The target was a VapC toxin family PIN domain ribonuclease from Bacteroidota.

Target sequence: MYLLDTNIIIFSFRGNKKVNEKISVVGFKNCYISEITIAELHCGAEKSNNKAYNINLLNEFLKKVTVIPIKDVIDCFAFERVRLEKIGNKLDNFDLLIGATAIVNNLVLVTNNTKHFDRMSLKSIEDWTN

Starting minibinder sequence: MTFNEIVELVQEIADEYGLPEVTEDQISNIVFYFMLEMESGDVDYDKVEAFINARADAADSPAKYAFAETVVDLFKEIDEAEQ

In silico complex, binder last:
């Protein structure tokens, strides 16, 4: 079971064939996203020249995948943030929340930014753009 | 049929209608949208056709509309075969 980070979904919506084929193979029911990713995708749509098109595609996608609330991962987020700060490895809070979502739910994190997440206590990381 | 096989068939249709501006990324997106509709178990082919026409970055023309109709016909055949 897979947690898709925001950039992977952006690649999918832009038509990346490798990402879209992999989603097809694993199935939408095995794909998860964070509420953080929904917020980021909405910000991206606000910037787009074709907001209505991008929001429609997002809404159809959200009907097929499981969304994980931020409230379920707060304790893990706080633990990982303090732990990483102590060893000099600050991460952006959105990355920490997405990574904590994968940890708490024992999901494979899918991202094209694997080095951002190397220091988190993740089960496994995959890059579907390769 | 796999995702990539469907993409290849749609690319062949775009080539047959002389639409070089319809890219593989656009076709991947069109096929991805069809898969989202199939996951629901009841494909709305009017929505699929509208999505094809919106996503295919070609000037509105009889060839573009025929392309969209032909792709919908292909998708209906795939849907029937998957039952």
């Amino acid at each position: 079971m897979y947690l898709l980070d925001t950039n992977i979904i952006i690649f999918s919506f832009r038509g990346n064939k490798k990402v879209n084929e992999k989603i097809s193979v694993v199935g939408f029911k095995n794909c998860y996203i964070s509420e953080i990713t929904i917020a980021e995708l909405h910000c991206g749509a606000e910037k787009s020249n074709n907001k209505a098109y991008n929001i429609n595609l997002l809404n159809e996608f959200l009907k097929k995948v499981t969304v994980i609330p931020i409230k379920d991962v707060i304790d893990c987020f706080a633990f990982e943030r303090v732990r990483l700060e102590k060893i000099g490895n600050k991460l952006d809070n959105f990355d920490l929340l997405i990574g904590a979502t994968a940890i708490v739910n024992n999901l494979v994190l899918v991202t094209n930014n694997t080095k951002h997440f190397d220091r988190m206590s993740l089960k496994s990381i995959e890059d579907w753009t390769n | 049929m796999t995702f990539n096989e469907i993409v290849e068939l749609v690319q062949e249709i775009a080539d047959e209608y002389g639409l070089p501006e319809v890219t593989e990324d656009q076709i991947s997106n069109i096929v991805f949208y069809f898969m989202l509709e199939m996951e629901s178990g009841d494909v709305d082919y009017d929505k699929v056709e509208a999505f094809i026409n919106a996503r295919a970055d070609a000037a509105d023309s009889p060839a573009k509309y025929a392309f969209a109709e032909t792709v919908v016909d292909l998708f209906k055949e795939i849907d029937e075969a998957e039952q």

All structures and outcomes described here were computed, by predicting each complex and assessing its interface, and none was measured.

The first candidate carried the binder mutation E39D, and it lost on predicted affinity against the starting design, which remained the baseline. In the binder's second helix, E39 had rested against target F28 and K64. Aspartate kept the charge but reached only F28, suggesting that the shorter side chain gave up a useful contact.

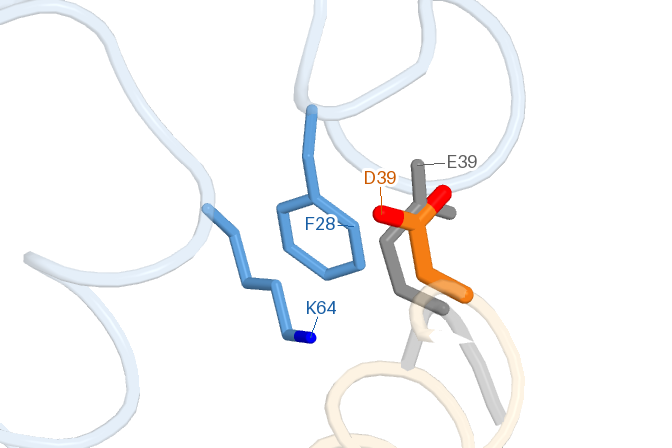
E39D beside target F28 and K64, with the old side chain in gray, the new one in orange and target residues in blue. Only one of the repeated predictions is pictured each time, with dashes for its possible hydrogen bonds; the description keeps to bonds found in a majority of the models.

With E39D, A54Q and R55M together, the modelled association seemed to deteriorate. This time D39 retained both target F28 and K64. In the binder's third helix, Q54 only grazed target N50 and Y53, while M55 lay against Y53 without the hydrogen bond arginine had supplied. Binder D25 also lost contact with target G15. The missing bond was a plausible cost, although no mutation could be blamed alone.

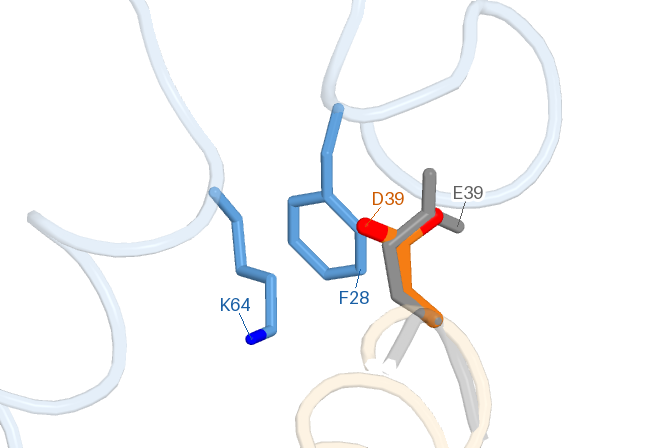
The E39D mutation with target F28 and K64.

The V7F candidate was predicted to perform better against the target than the baseline. Valine, in the binder's first helix, had scarcely reached target K17, whereas phenylalanine packed against it. Binder N4 and E24 stopped packing against that lysine, so the ring may have offered a better surface for its long hydrocarbon stem. V7F was carried forward.

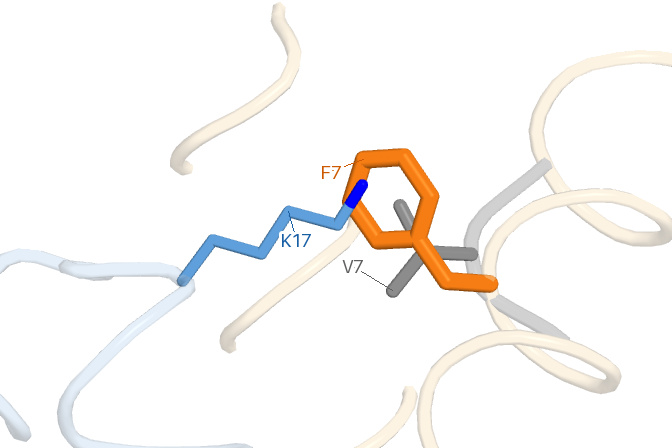
The V7F mutation beside target K17.

Combining N29T and L36I in the second helix made the binder bind about the same in the prediction, and neither was kept. N29 had hydrogen-bonded to target Y53 and the backbone of target S12, F13 and G15, a region that T29 only brushed. I36 preserved leucine's contacts with target F28, F61 and K64 and added E60, while binder F51 gained target L57. Extra packing may have offset the lost bonds.

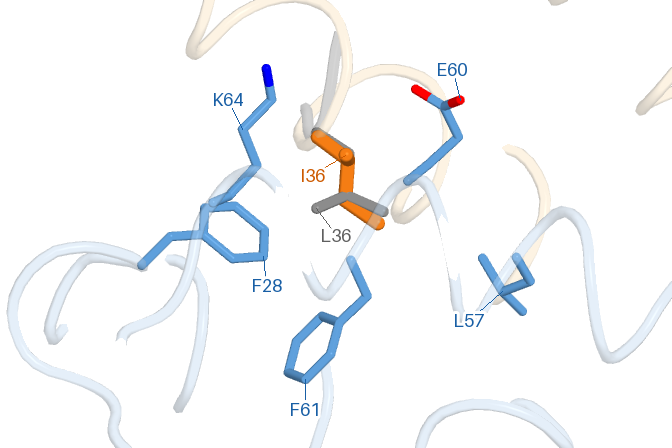
L36I among target F28, L57, E60, F61 and K64.

Against the baseline, the F51M candidate lost on computed affinity. Methionine in the third helix still lay against target Y53, as phenylalanine had, but nearby binder R55 lost its hydrogen bond to that tyrosine. The rigid ring may have supported this arrangement better than a flexible chain could.

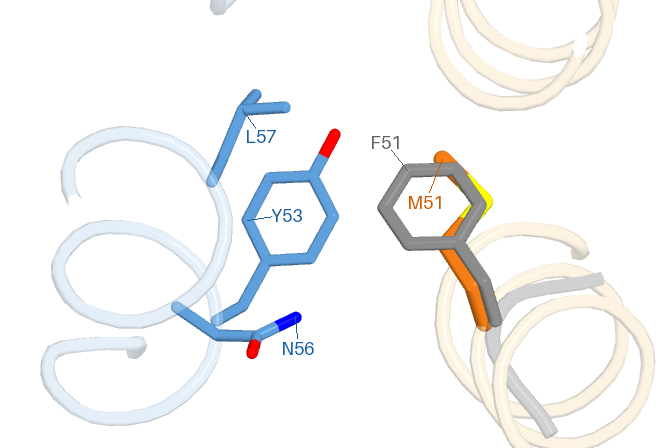
F51M near target Y53, N56 and L57.

With Y33F, the predicted association seemed to hold, and the baseline stayed as it was. Both rings packed from the binder's second helix against target E60, so the tyrosine hydroxyl appeared to contribute little in this setting.

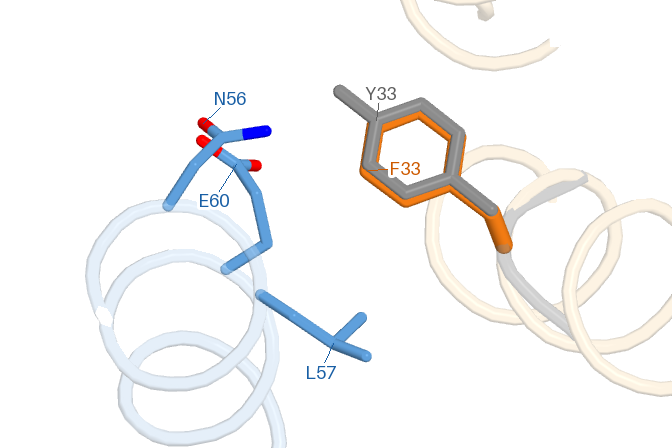
Y33F near target N56, L57 and E60.

A candidate combining N29T, E37Q and E39D, all in the second helix, performed better than the baseline in the prediction. T29 exchanged asparagine's hydrogen bonds for packing against target F13. Binder E37 had placed a negative charge close to target E60, and neutral Q37 formed a hydrogen bond with it instead. D39 kept target F28 and K64 and added a salt bridge to the lysine. Relief of charge repulsion was an attractive explanation, since the other two mutations had appeared in candidates that brought no gain, but E37Q was never tested alone. All three entered the baseline.

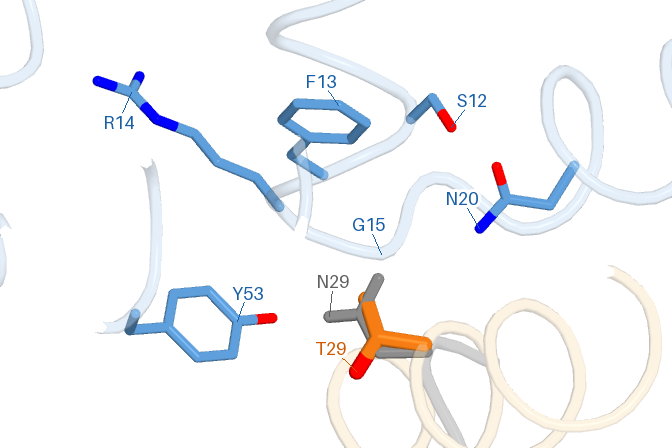
N29T with target S12, F13, R14, G15, N20 and Y53.

F3T, T29W and Q37H together were predicted to make the binder bind far worse. The complex could not be modelled reliably, leaving the new contacts unknown. In the baseline, first-helix F3 had covered target N20, E21 and S24, T29 had met target F13, and Q37 had bonded to target E60. Removing a ring at position 3, crowding position 29 or disturbing that bond could each have contributed.

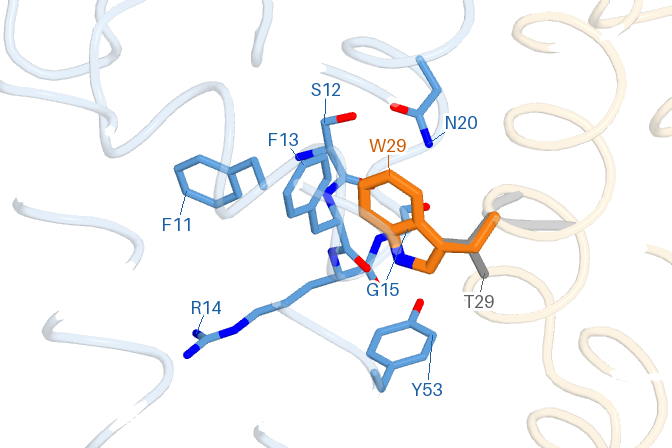
T29W laid onto the baseline pose, near target F13, R14, G15 and Y53.

The N4F candidate lost to the baseline on expected affinity. In the first helix, N4 had both packed against target E21 and hydrogen-bonded to it. Phenylalanine, whose side chain cannot make that bond, lay against target K17 instead. Another ring at a lysine already met by binder F7 was apparently a poor exchange for the polar contact.

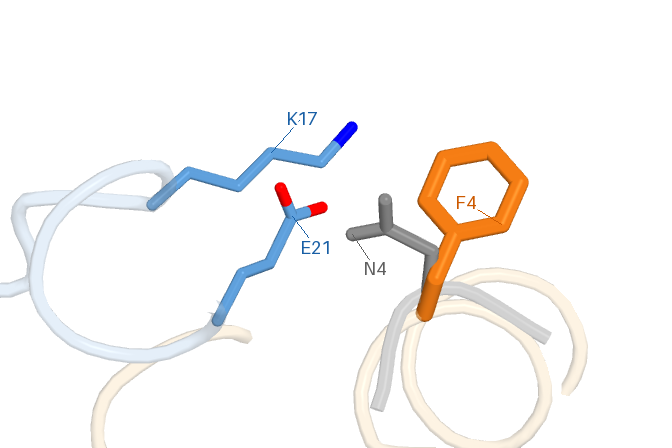
N4F with target K17 and E21.

With N4K and F7W, the computed association seemed to deteriorate sharply. Despite its complementary charge, K4 hardly reached target E21, and asparagine's hydrogen bond was gone. W7 still rested on target K17, but binder T29 lost its packing against target F13. The two larger first-helix side chains may have disturbed how the binder sat, though their effects could not be separated.

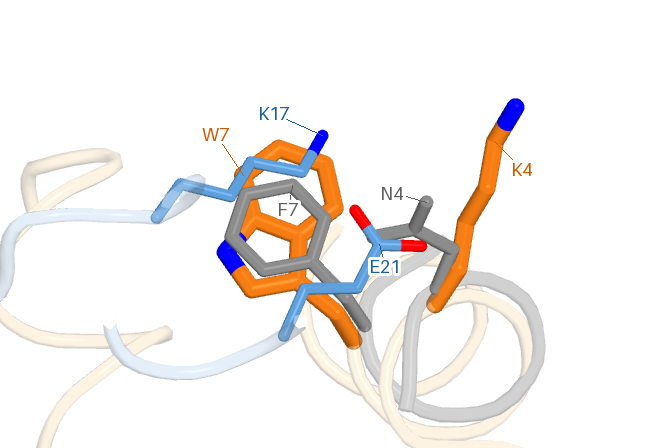
N4K and F7W with target K17 and E21.

The candidate carrying N4K, S28H and F51W was predicted to perform far worse than the baseline, and it had no dependable placement on the target. Binder S28, in the second helix, had nestled against target G15, hydrogen-bonding to its backbone and to target N20. Histidine may have been too bulky for so close an approach. However, the residues meeting target E21 and Y53 had changed too, so the cause remained uncertain.

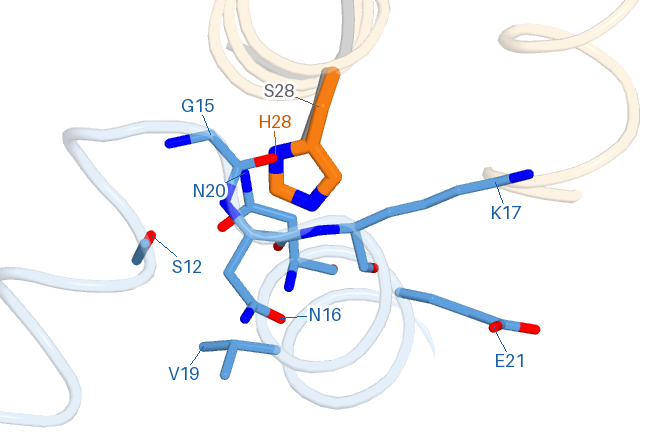
S28H laid onto the baseline pose, near target G15, N16, K17 and N20.

M35L made no appreciable difference to predicted binding and was not retained. Methionine in the second helix had touched target S24, while leucine touched target F28. One hydrophobic side chain seemed to serve about as well as the other, despite the change of partner.

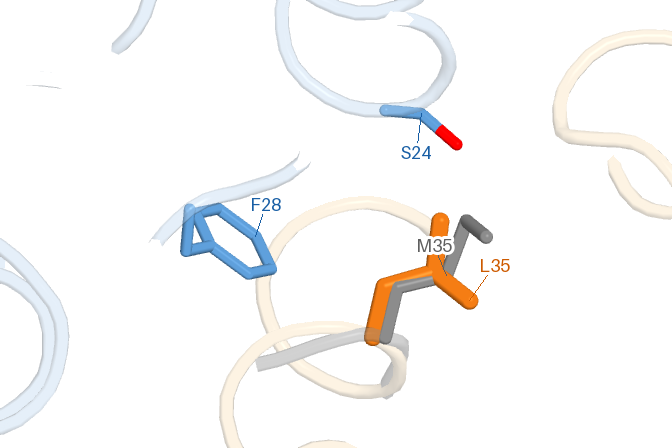
M35L with target S24 and F28.

Y33F, tried again on the updated baseline, lost on modelled affinity. The ring still packed against target E60, and binder K47 even gained a salt bridge to that glutamate, so the contacts did not explain the loss. Given the earlier tie, the mutation's effect appeared to depend on the surrounding sequence.

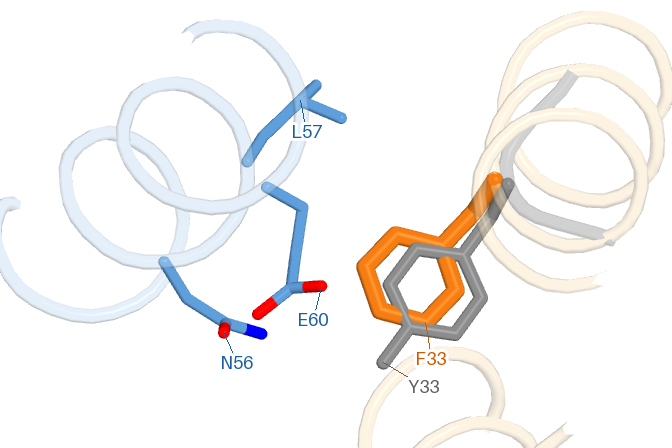
The Y33F mutation alongside target N56, L57 and E60.

With I13T in the first helix and E49L in the third, the predicted association seemed to improve. Neither position made a consistent target contact before or after. Elsewhere, binder L36 gained packing against target E60, while binder D39 lost its salt bridge to target K64. An indirect effect on the arrangement of the helices was possible, but the contacts gave no clear explanation. Both mutations were carried forward.

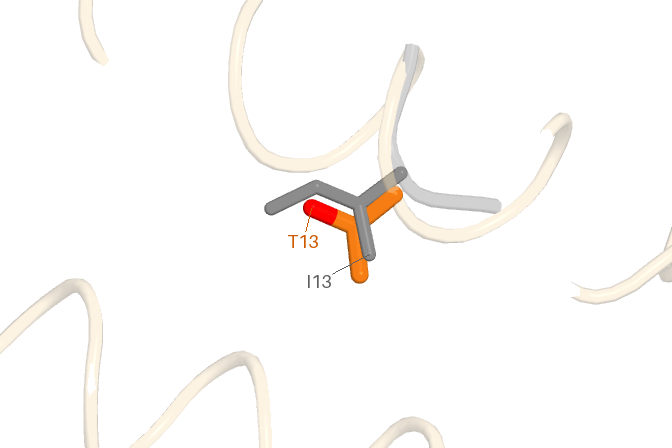
The I13T mutation, with no target residue close enough to be drawn.

Against the target, the candidate with N4Q and S28W performed far worse than the baseline in the prediction. No trustworthy bound arrangement emerged. Glutamine lengthened the side chain that had bonded to target E21, and tryptophan replaced the small serine that had bonded to target G15 and N20. As with S28H, crowding at the target loop was a reasonable inference, though both candidates also altered binder position 4.

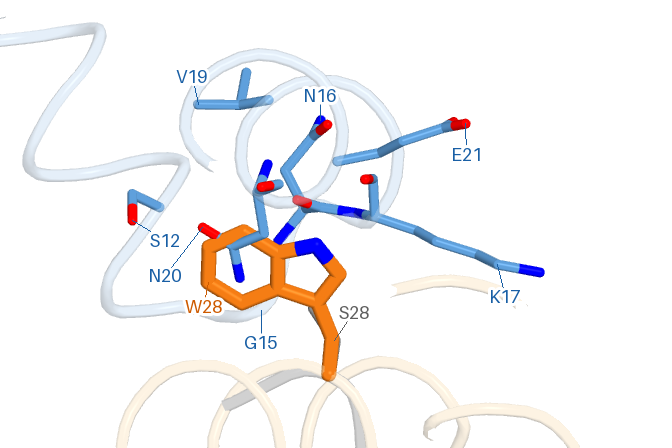
S28W laid onto the baseline pose, near target G15, N16, K17 and N20.

F7Q and Y33N together made the binder's computed binding far worse. Q7 only skimmed target K17, and N33 gave up tyrosine's packing against target E60 for a glancing contact with target L57. Binder T29 also lost target F13. A salt bridge from binder E24 to target K17 returned, but apparently could not make up for replacing two aromatic surfaces with smaller polar groups.

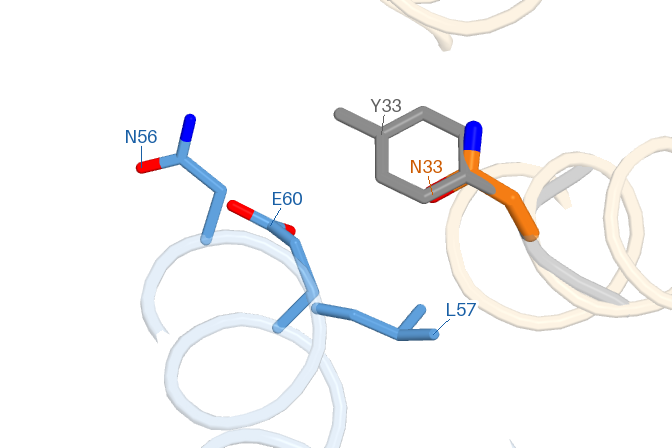
Y33N near target N56, L57 and E60.

Against the baseline, the Y33Q candidate lost on predicted affinity. Glutamine packed against target L57 in place of E60, and other contacts went too: binder F3 with target S24, binder T29 with target F13, and the hydrogen bond from binder Q37 to target E60. Salt bridges formed from binder D39 and K47 to target K64 and E60, respectively. The spread of changes suggested that tyrosine had helped seat the wider interface.

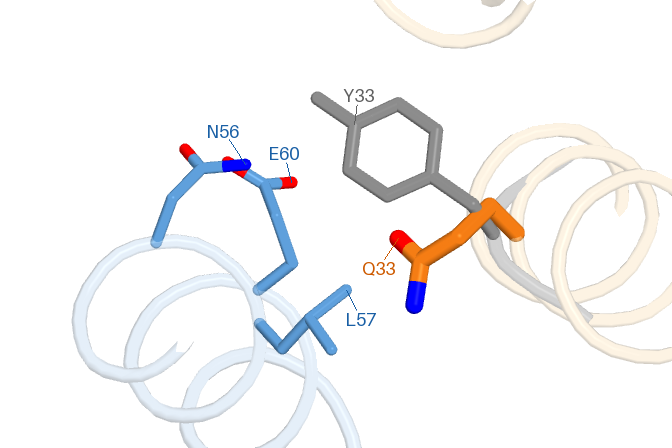
Y33Q near target N56, L57 and E60.

With F32L, Y33F and L36I in the second helix, the modelled association seemed to hold. L32 kept target N20 and F28 but no longer reached I23 and F61, while F33 and I36 preserved their predecessors' contacts. Binder D39 gained a backbone hydrogen bond and a salt bridge with target K64, and binder K47 paired with target E60. These polar gains may have balanced the reduced packing. The baseline was unchanged.

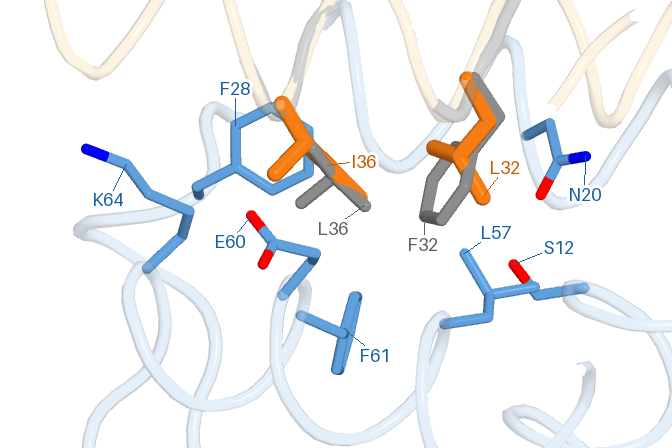
L36I and F32L among target N20, F28, E60, F61 and K64.

The best design overall carried V7F, I13T, N29T, E37Q, E39D and E49L. It was predicted to bind far better than the starting design, and its interface was modelled with confidence.

Final sequence: MTFNEIFELVQETADEYGLPEVTEDQISTIVFYFMLQMDSGDVDYDKVLAFINARADAADSPAKYAFAETVVDLFKEIDEAEQ

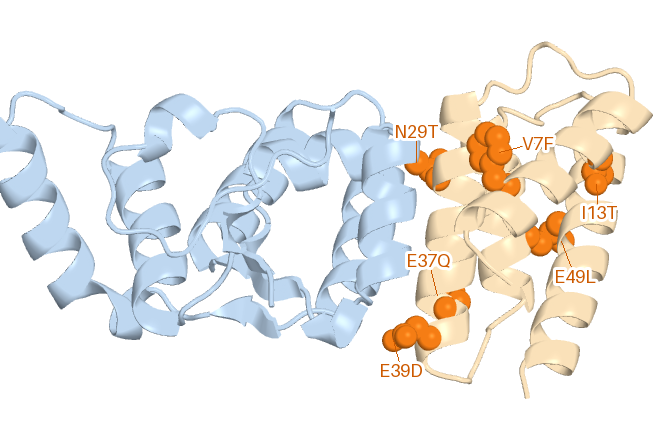
The whole final complex, with the target in pale blue, the binder in pale orange and side chains that differ from the start as orange spheres.

Taken together, the predictions favored a binder whose second helix laid hydrophobic side chains at positions 32 and 36 across target F28 and F61. Phenylalanine and leucine filled those roles, although leucine at 32 and isoleucine at 36 were tolerated in combination with Y33F, and position 35 accepted methionine or leucine. Around this patch, the predictions favored aromatic rings: binder F7 on target K17, binder Y33 on target E60, and binder F51 on target Y53, where binder R55 added a hydrogen bond. Binder F3 covered target N20, E21 and S24, but its contribution was never isolated.

At the polar contacts, the predictions favored compact side chains, with binder N4 bonding to target E21 and binder S28 to target G15 and N20. Binder T29 against target F13, a neutral Q37 opposite target E60, and D39 beside target F28 were favored as a set. The changes to avoid, on this computed evidence, were bulky residues at binder positions 28 and 29 (seen only in combinations), replacement of N4, and loss of the rings at 7, 33 or 51. Added salt bridges did not reliably improve predicted binding when close packing was given up with them.